# Editing a minibinder against an archaeal Mut7-C RNase domain protein

The target is a Mut7-C RNase domain-containing protein from Archaea, possibly a single domain of it.

Target sequence: MKFVVDGMLGKLTRWLRLAGQNVVYLGDLEVSTETEDKALIRLAEKEDRILLTRDLELHRKAIRCRIKSIYVENEDIAKQLAEISKQIDETIHIDLWNSRCPLCNGRLDSVGKLAVKNEVPQKTFKKHERFWKCTKCNKIYWAGSHWENIAKTSERYERLMEDPSC

Starting binder, 86 residues: MDYEKLIKRLKAFLKDGSLESKELVIEFLDNKGADIMGLDPEEIEDAKKSVKKAGNKELYKKYQRPMYWYLRYAKRKLKEQKEKQQ

The target's site includes Gly10, Lys11, Arg14, Leu26, Gly27, Thr33, Glu36 and Asp37 in helices, Tyr25 and Tyr71 in strands, and loop residues such as Gly7, Met8, Arg54, Asp55 and Glu75. All structures and binding outcomes here are computed, and none has been tested experimentally.

Each mutant is made from, and compared with, the working design, meaning the best binder so far. Edited residues always belong to the binder.

1. Binder Asp35, in helix 2, makes backbone hydrogen bonds with target Gly10 and Lys11 and lies near the similarly charged Glu75. Consider histidine in place of Asp35. Does it raise, lower or preserve binding?

Prediction: It raises binding, and this mutant becomes the working design. Histidine keeps the backbone bonds and rests against target Glu75. Relief of charge repulsion may contribute in this setting, though that is a tentative reading.

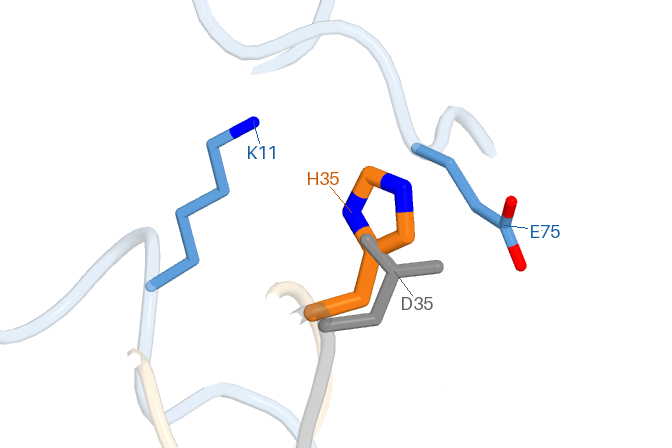
Histidine in place of Asp35 beside target Lys11 and Glu75, with the old side chain gray, the new one orange and target residues blue. Only one of the repeated predictions is pictured each time, with dashes for its possible hydrogen bonds; only those that persist from model to model count as bonds in the text.

2. Binder Ile36, also in helix 2, touches target Met8, while its backbone hydrogen-bonds to Gly10 and Tyr25. Is glutamine in place of Ile36 a neutral change?

Prediction: No, it is highly detrimental, and isoleucine stays. Glutamine keeps those contacts, although binder Arg76 loses touch with target Leu56. A polar amide probably suits the surface beside Met8 less well than a branched hydrocarbon does.

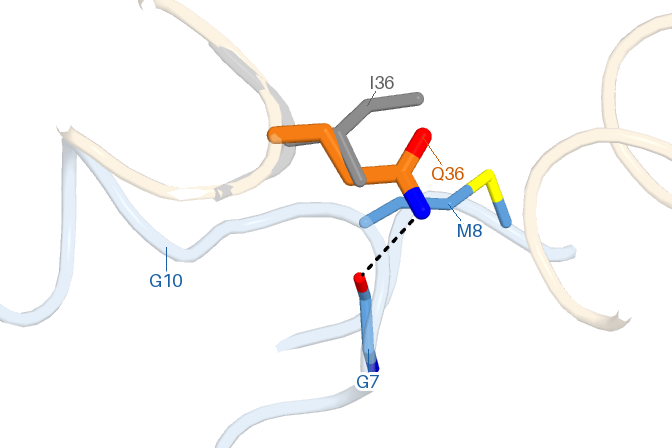
Glutamine in place of Ile36, with target Gly7, Met8 and Gly10.

3. Binder Tyr68, in helix 4, lies against target Thr33. Does histidine in place of Tyr68 leave binding intact?

Prediction: Yes, and it improves it, so His68 joins the working design. The smaller ring still meets Thr33. Binder Trp69 trades contact with target Asp6 for Gly27, and binder Arg65 loses hydrogen bonds to target Gly27 and Val31. The helix may settle differently, but these shifts offer no clear explanation.

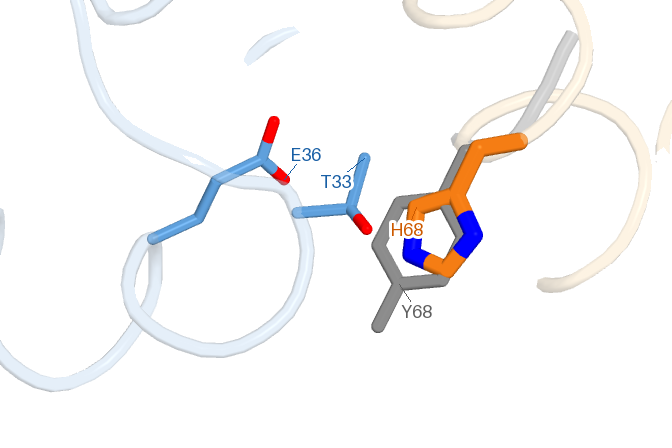
Histidine in place of Tyr68, with target Thr33 and Glu36.

4. Binder His35 touches target Glu75 and bonds through its backbone to Gly10 and Lys11. Is restoring aspartate in place of His35 bad news for binding?

Prediction: No, it is neutral news, and the working design keeps histidine. The backbone bonds persist as the negative charge returns beside Glu75. With His68 present, any repulsion there seems to cost little.

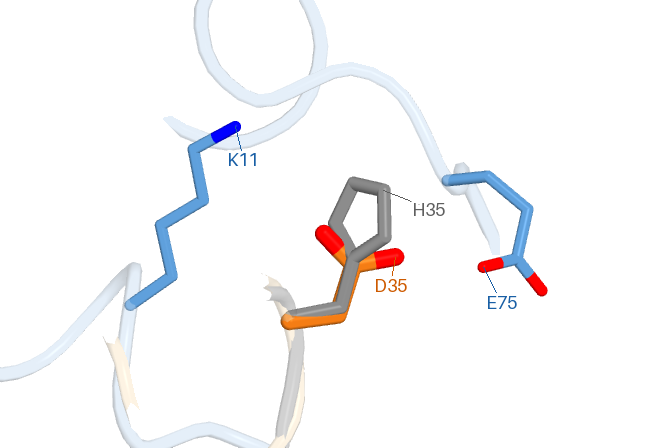
Aspartate in place of His35, with target Lys11 and Glu75.

5. Binder Ile36 still contacts target Met8, Gly10 and Tyr25. Consider glutamine in place of Ile36, now alongside His68. Does binding rise, fall or hold?

Prediction: It falls sharply, and the edit is dropped. Glutamine adds a hydrogen bond to the backbone of target Gly7, but binder His35 loses its bond to target Gly10 and binder Tyr73 leaves target Met8. The new bond apparently cannot make up for losing a nonpolar side chain.

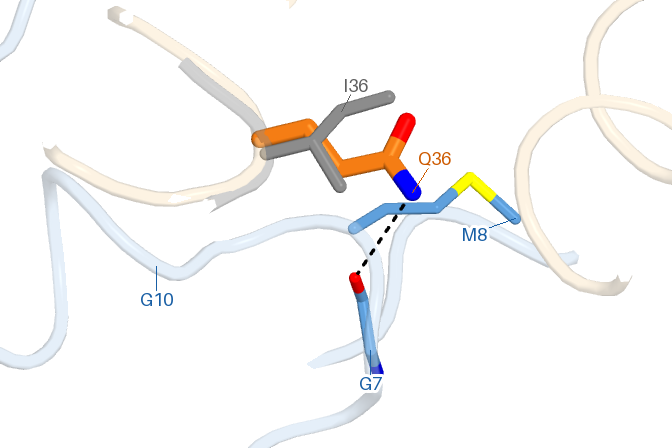
Glutamine in place of Ile36, near target Gly7, Met8 and Gly10.

6. Binder Ala54 sits in a loop and has no lasting contact with the target. Is glycine in place of Ala54 neutral for binding?

Prediction: No, it is detrimental, so alanine remains. Glycine makes no consistent contact either, so the interface does not explain the loss. Added flexibility might make the binder's shape less stable.

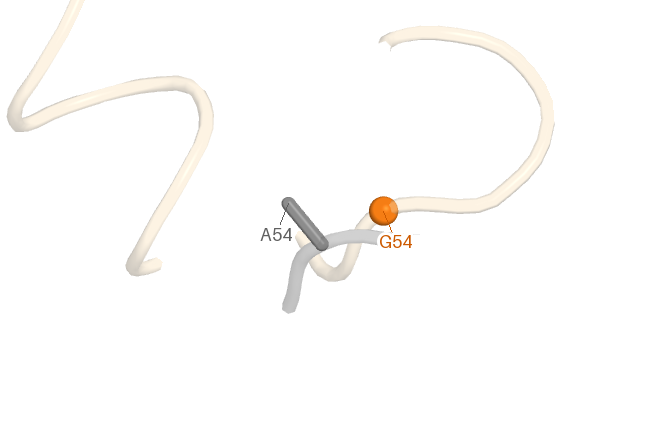
Glycine in place of Ala54, with no target residue near enough to draw.

7. Binder His35 rests on target Glu75, its backbone paired with Gly10 and Lys11. Does tryptophan in place of His35 leave binding intact?

Prediction: Yes, essentially untouched, and the working design stands. Tryptophan keeps the backbone bonds and spreads across target Lys11, Glu75 and Ile77. The extra surface brings no evident benefit, suggesting that the backbone matters more here than the side chain.

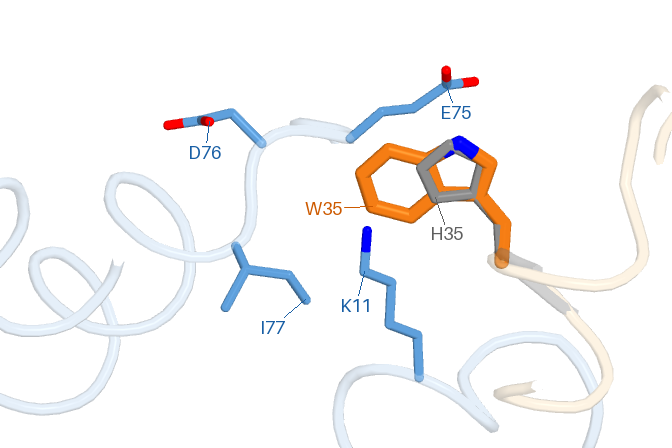
Tryptophan in place of His35, with target Lys11, Glu75, Asp76 and Ile77.

8. Binder His35 and Ile36 touch target Glu75 and Met8 respectively, and both bond to Gly10. Is aspartate in place of His35, together with glutamine in place of Ile36, bad news?

Prediction: Yes, binding suffers, and neither edit is kept. Aspartate forms a salt bridge with target Arg54 but loses the Gly10 bond, while glutamine bonds to target Gly7. Glutamine is the likelier cause, given how each edit fares alone.

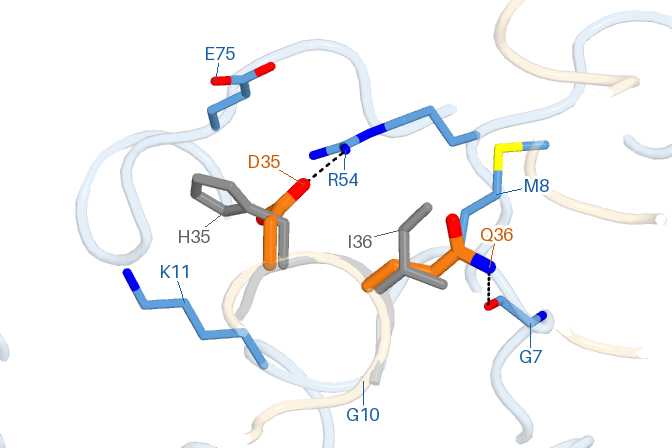
Aspartate in place of His35 and glutamine in place of Ile36, with target Gly7, Met8, Gly10, Lys11, Arg54 and Glu75.

9. Binder Gly38, in a loop, hydrogen-bonds through its backbone to target Arg14. Consider glutamate in place of Gly38. Does it raise, lower or preserve binding?

Prediction: It lowers binding greatly, and glycine stays. The mutant has no reliable modeled position on the target. Although glutamate could in principle pair with arginine, this loop probably needs glycine's small size or unusual backbone angles.

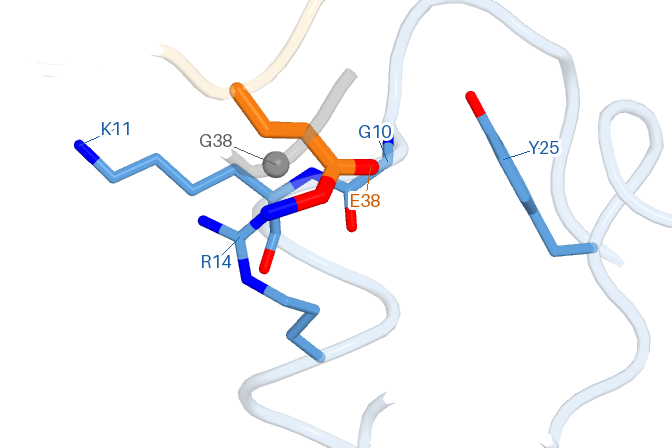
Glutamate in place of Gly38, with target Gly10, Lys11, Arg14 and Tyr25.

10. Binder Trp69, in helix 4, nestles against target Gly7, Met8, Leu26, Gly27 and Glu36, and hydrogen-bonds to that glutamate. Is tyrosine in place of Trp69 a neutral change?

Prediction: No, it is severely detrimental and is discarded. Tyrosine reaches Gly7, Leu26 and Gly27 but loses Met8 and Glu36, even as binder His68 and Arg72 pick up the glutamate. The patch seems to need tryptophan's broad double ring and the placement of its NH donor.

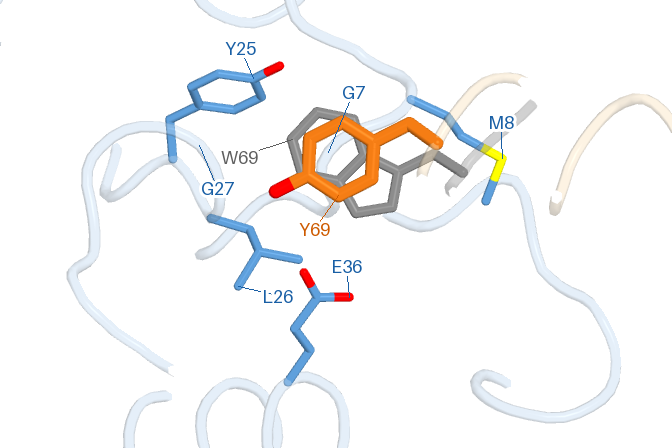
Tyrosine in place of Trp69, with target Gly7, Met8, Tyr25, Leu26, Gly27 and Glu36.

11. Binder Trp69 covers that same patch and bonds to target Glu36. Does arginine in place of Trp69 leave binding intact?

Prediction: No, it impairs binding badly, and tryptophan stays. No dependable bound arrangement emerges. Arginine can donate hydrogen bonds, but its flexible, charged side chain presumably cannot replace a rigid, largely nonpolar face.

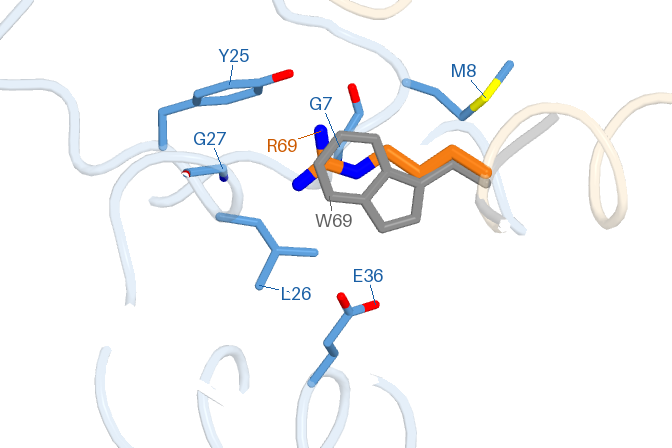
Arginine in place of Trp69, overlaid on the working design's pose, with target Gly7, Met8, Tyr25, Leu26, Gly27 and Glu36.

12. Binder His35 touches target Glu75, while binder Arg72, in helix 4, forms salt bridges with target Asp37 and Asp55. Is aspartate in place of His35, plus lysine in place of Arg72, bad news?

Prediction: No, good news: binding rises, and both edits enter the working design. Lysine keeps both bridges and adds contact with target Met8. Aspartate bridges to target Lys11, and binder Tyr73 leaves Met8 and bonds to target Glu75. Aspartate alone is neutral, which points to lysine or the combination, but lysine is not tested separately.

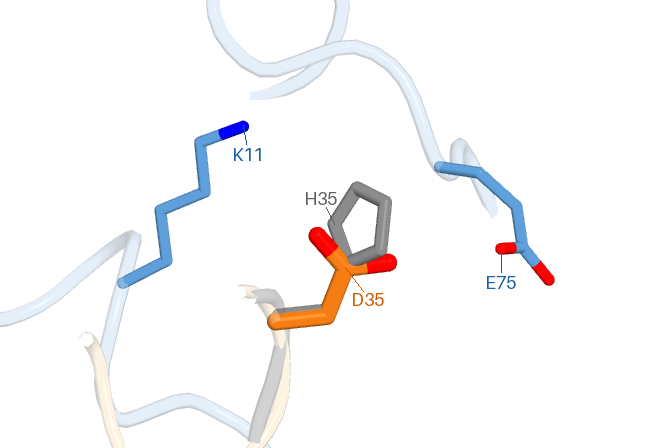
Aspartate in place of His35, beside target Lys11 and Glu75.

13. Binder Tyr73, in helix 4, touches and hydrogen-bonds to target Glu75. Consider arginine in place of Tyr73. Does it raise, lower or preserve binding?

Prediction: It preserves binding, and tyrosine is retained. Arginine forms a salt bridge with Glu75 but also lies against the target's positive Arg54, so attraction and repulsion may cancel.

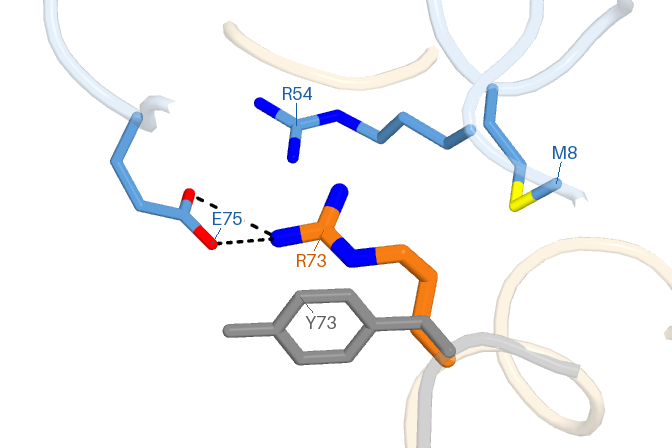
Arginine in place of Tyr73, with target Met8, Arg54 and Glu75.

14. Binder Arg65, in helix 4, bonds to the backbone of target Leu26 and Leu29 and forms a salt bridge with Glu36. Is valine in place of Arg65 neutral for binding?

Prediction: Yes, neutral, and the working design is unchanged. Valine fits against target Leu26, Val31 and Glu36. Binder His68 gains a hydrogen bond to Glu36, while binder Lys32 loses its bridge to target Glu75. The new contacts plausibly offset the lost ones.

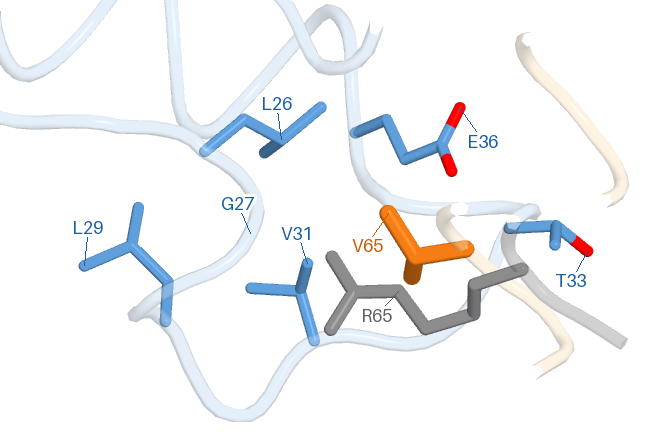
Valine in place of Arg65, with target Leu26, Gly27, Leu29, Val31, Thr33 and Glu36.

15. Binder Ile36 meets target Met8 with its side chain, and Gly10 and Tyr25 with its backbone. Is threonine in place of Ile36 bad news?

Prediction: Yes, binding suffers, so isoleucine remains. Threonine keeps those contacts, while binder Tyr73 takes over from Lys72 against Met8. As with glutamine, greater polarity is the likely drawback.

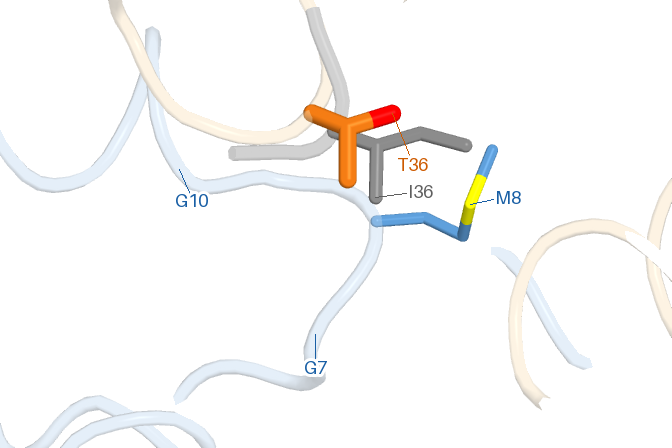
Threonine in place of Ile36, with target Gly7, Met8 and Gly10.

16. Binder Trp69 now lies on target Gly7, Leu26 and Gly27 and bonds to Glu36. Does methionine in place of Trp69 leave binding intact?

Prediction: No, it impairs binding severely and is set aside. The bound position becomes uncertain. Methionine lacks both the ring and the hydrogen-bond donor, suggesting that nonpolar character alone is insufficient.

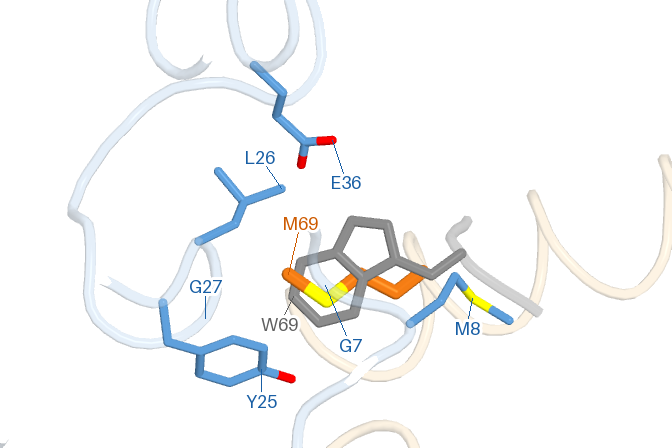
Methionine in place of Trp69, with target Gly7, Met8, Tyr25, Leu26, Gly27 and Glu36.

17. In binder helix 4, Gln64 hydrogen-bonds to target Thr33 and His68 leans on it. Consider arginine in place of Gln64 with lysine in place of His68. Does binding rise, fall or hold?

Prediction: It holds, and neither edit is adopted. Arginine only grazes Thr33, while lysine lies against it and bonds to its backbone. One bond may substitute for the other, though the edits' separate effects are unknown.

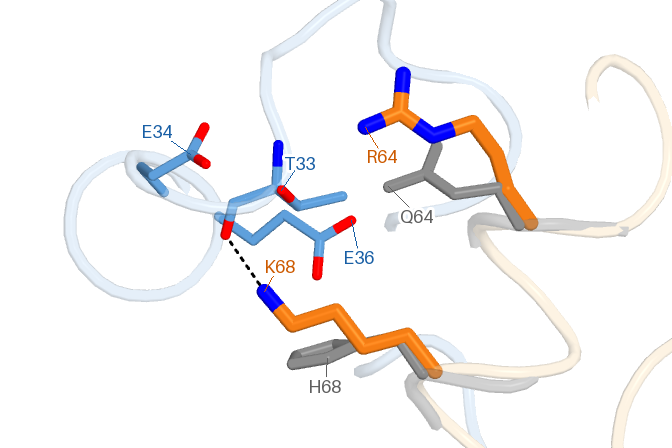
Arginine in place of Gln64 and lysine in place of His68, with target Thr33, Glu34 and Glu36.

The best design overall is mutant 12, predicted to bind far better than the start, with a confidently modeled interface. It carries histidine in place of Tyr68 and lysine in place of Arg72, with position 35 back at aspartate.

Final sequence: MDYEKLIKRLKAFLKDGSLESKELVIEFLDNKGADIMGLDPEEIEDAKKSVKKAGNKELYKKYQRPMHWYLKYAKRKLKEQKEKQQ

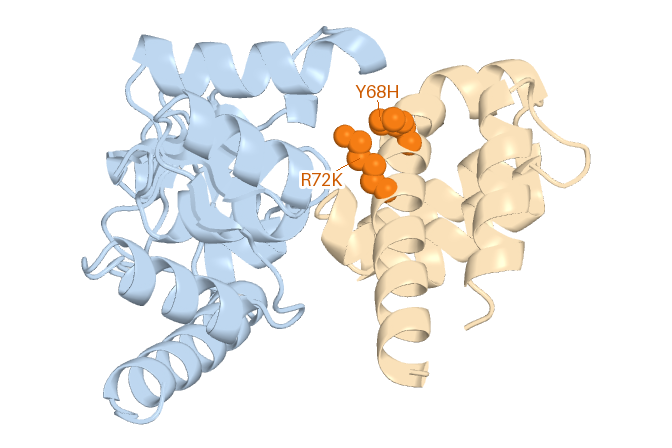
The final complex, with the target pale blue, the binder pale orange and side chains that differ from the start as orange spheres.

For this target, the predictions favor a binder whose backbone at positions 35 and 36 pairs with target Gly10 and Lys11, with nonpolar isoleucine at 36 beside target Met8 and glycine at 38 by target Arg14. On helix 4, they favor tryptophan at 69 bonding to target Glu36, histidine over tyrosine at 68 and, alongside binder Asp35, lysine at 72 bridging target Asp37 and Asp55.

Binder positions 35, 65 and 73 appear to tolerate quite different side chains. The predictions argue against polar residues at 36, glutamate at 38, glycine at 54 and replacing Trp69, even with tyrosine.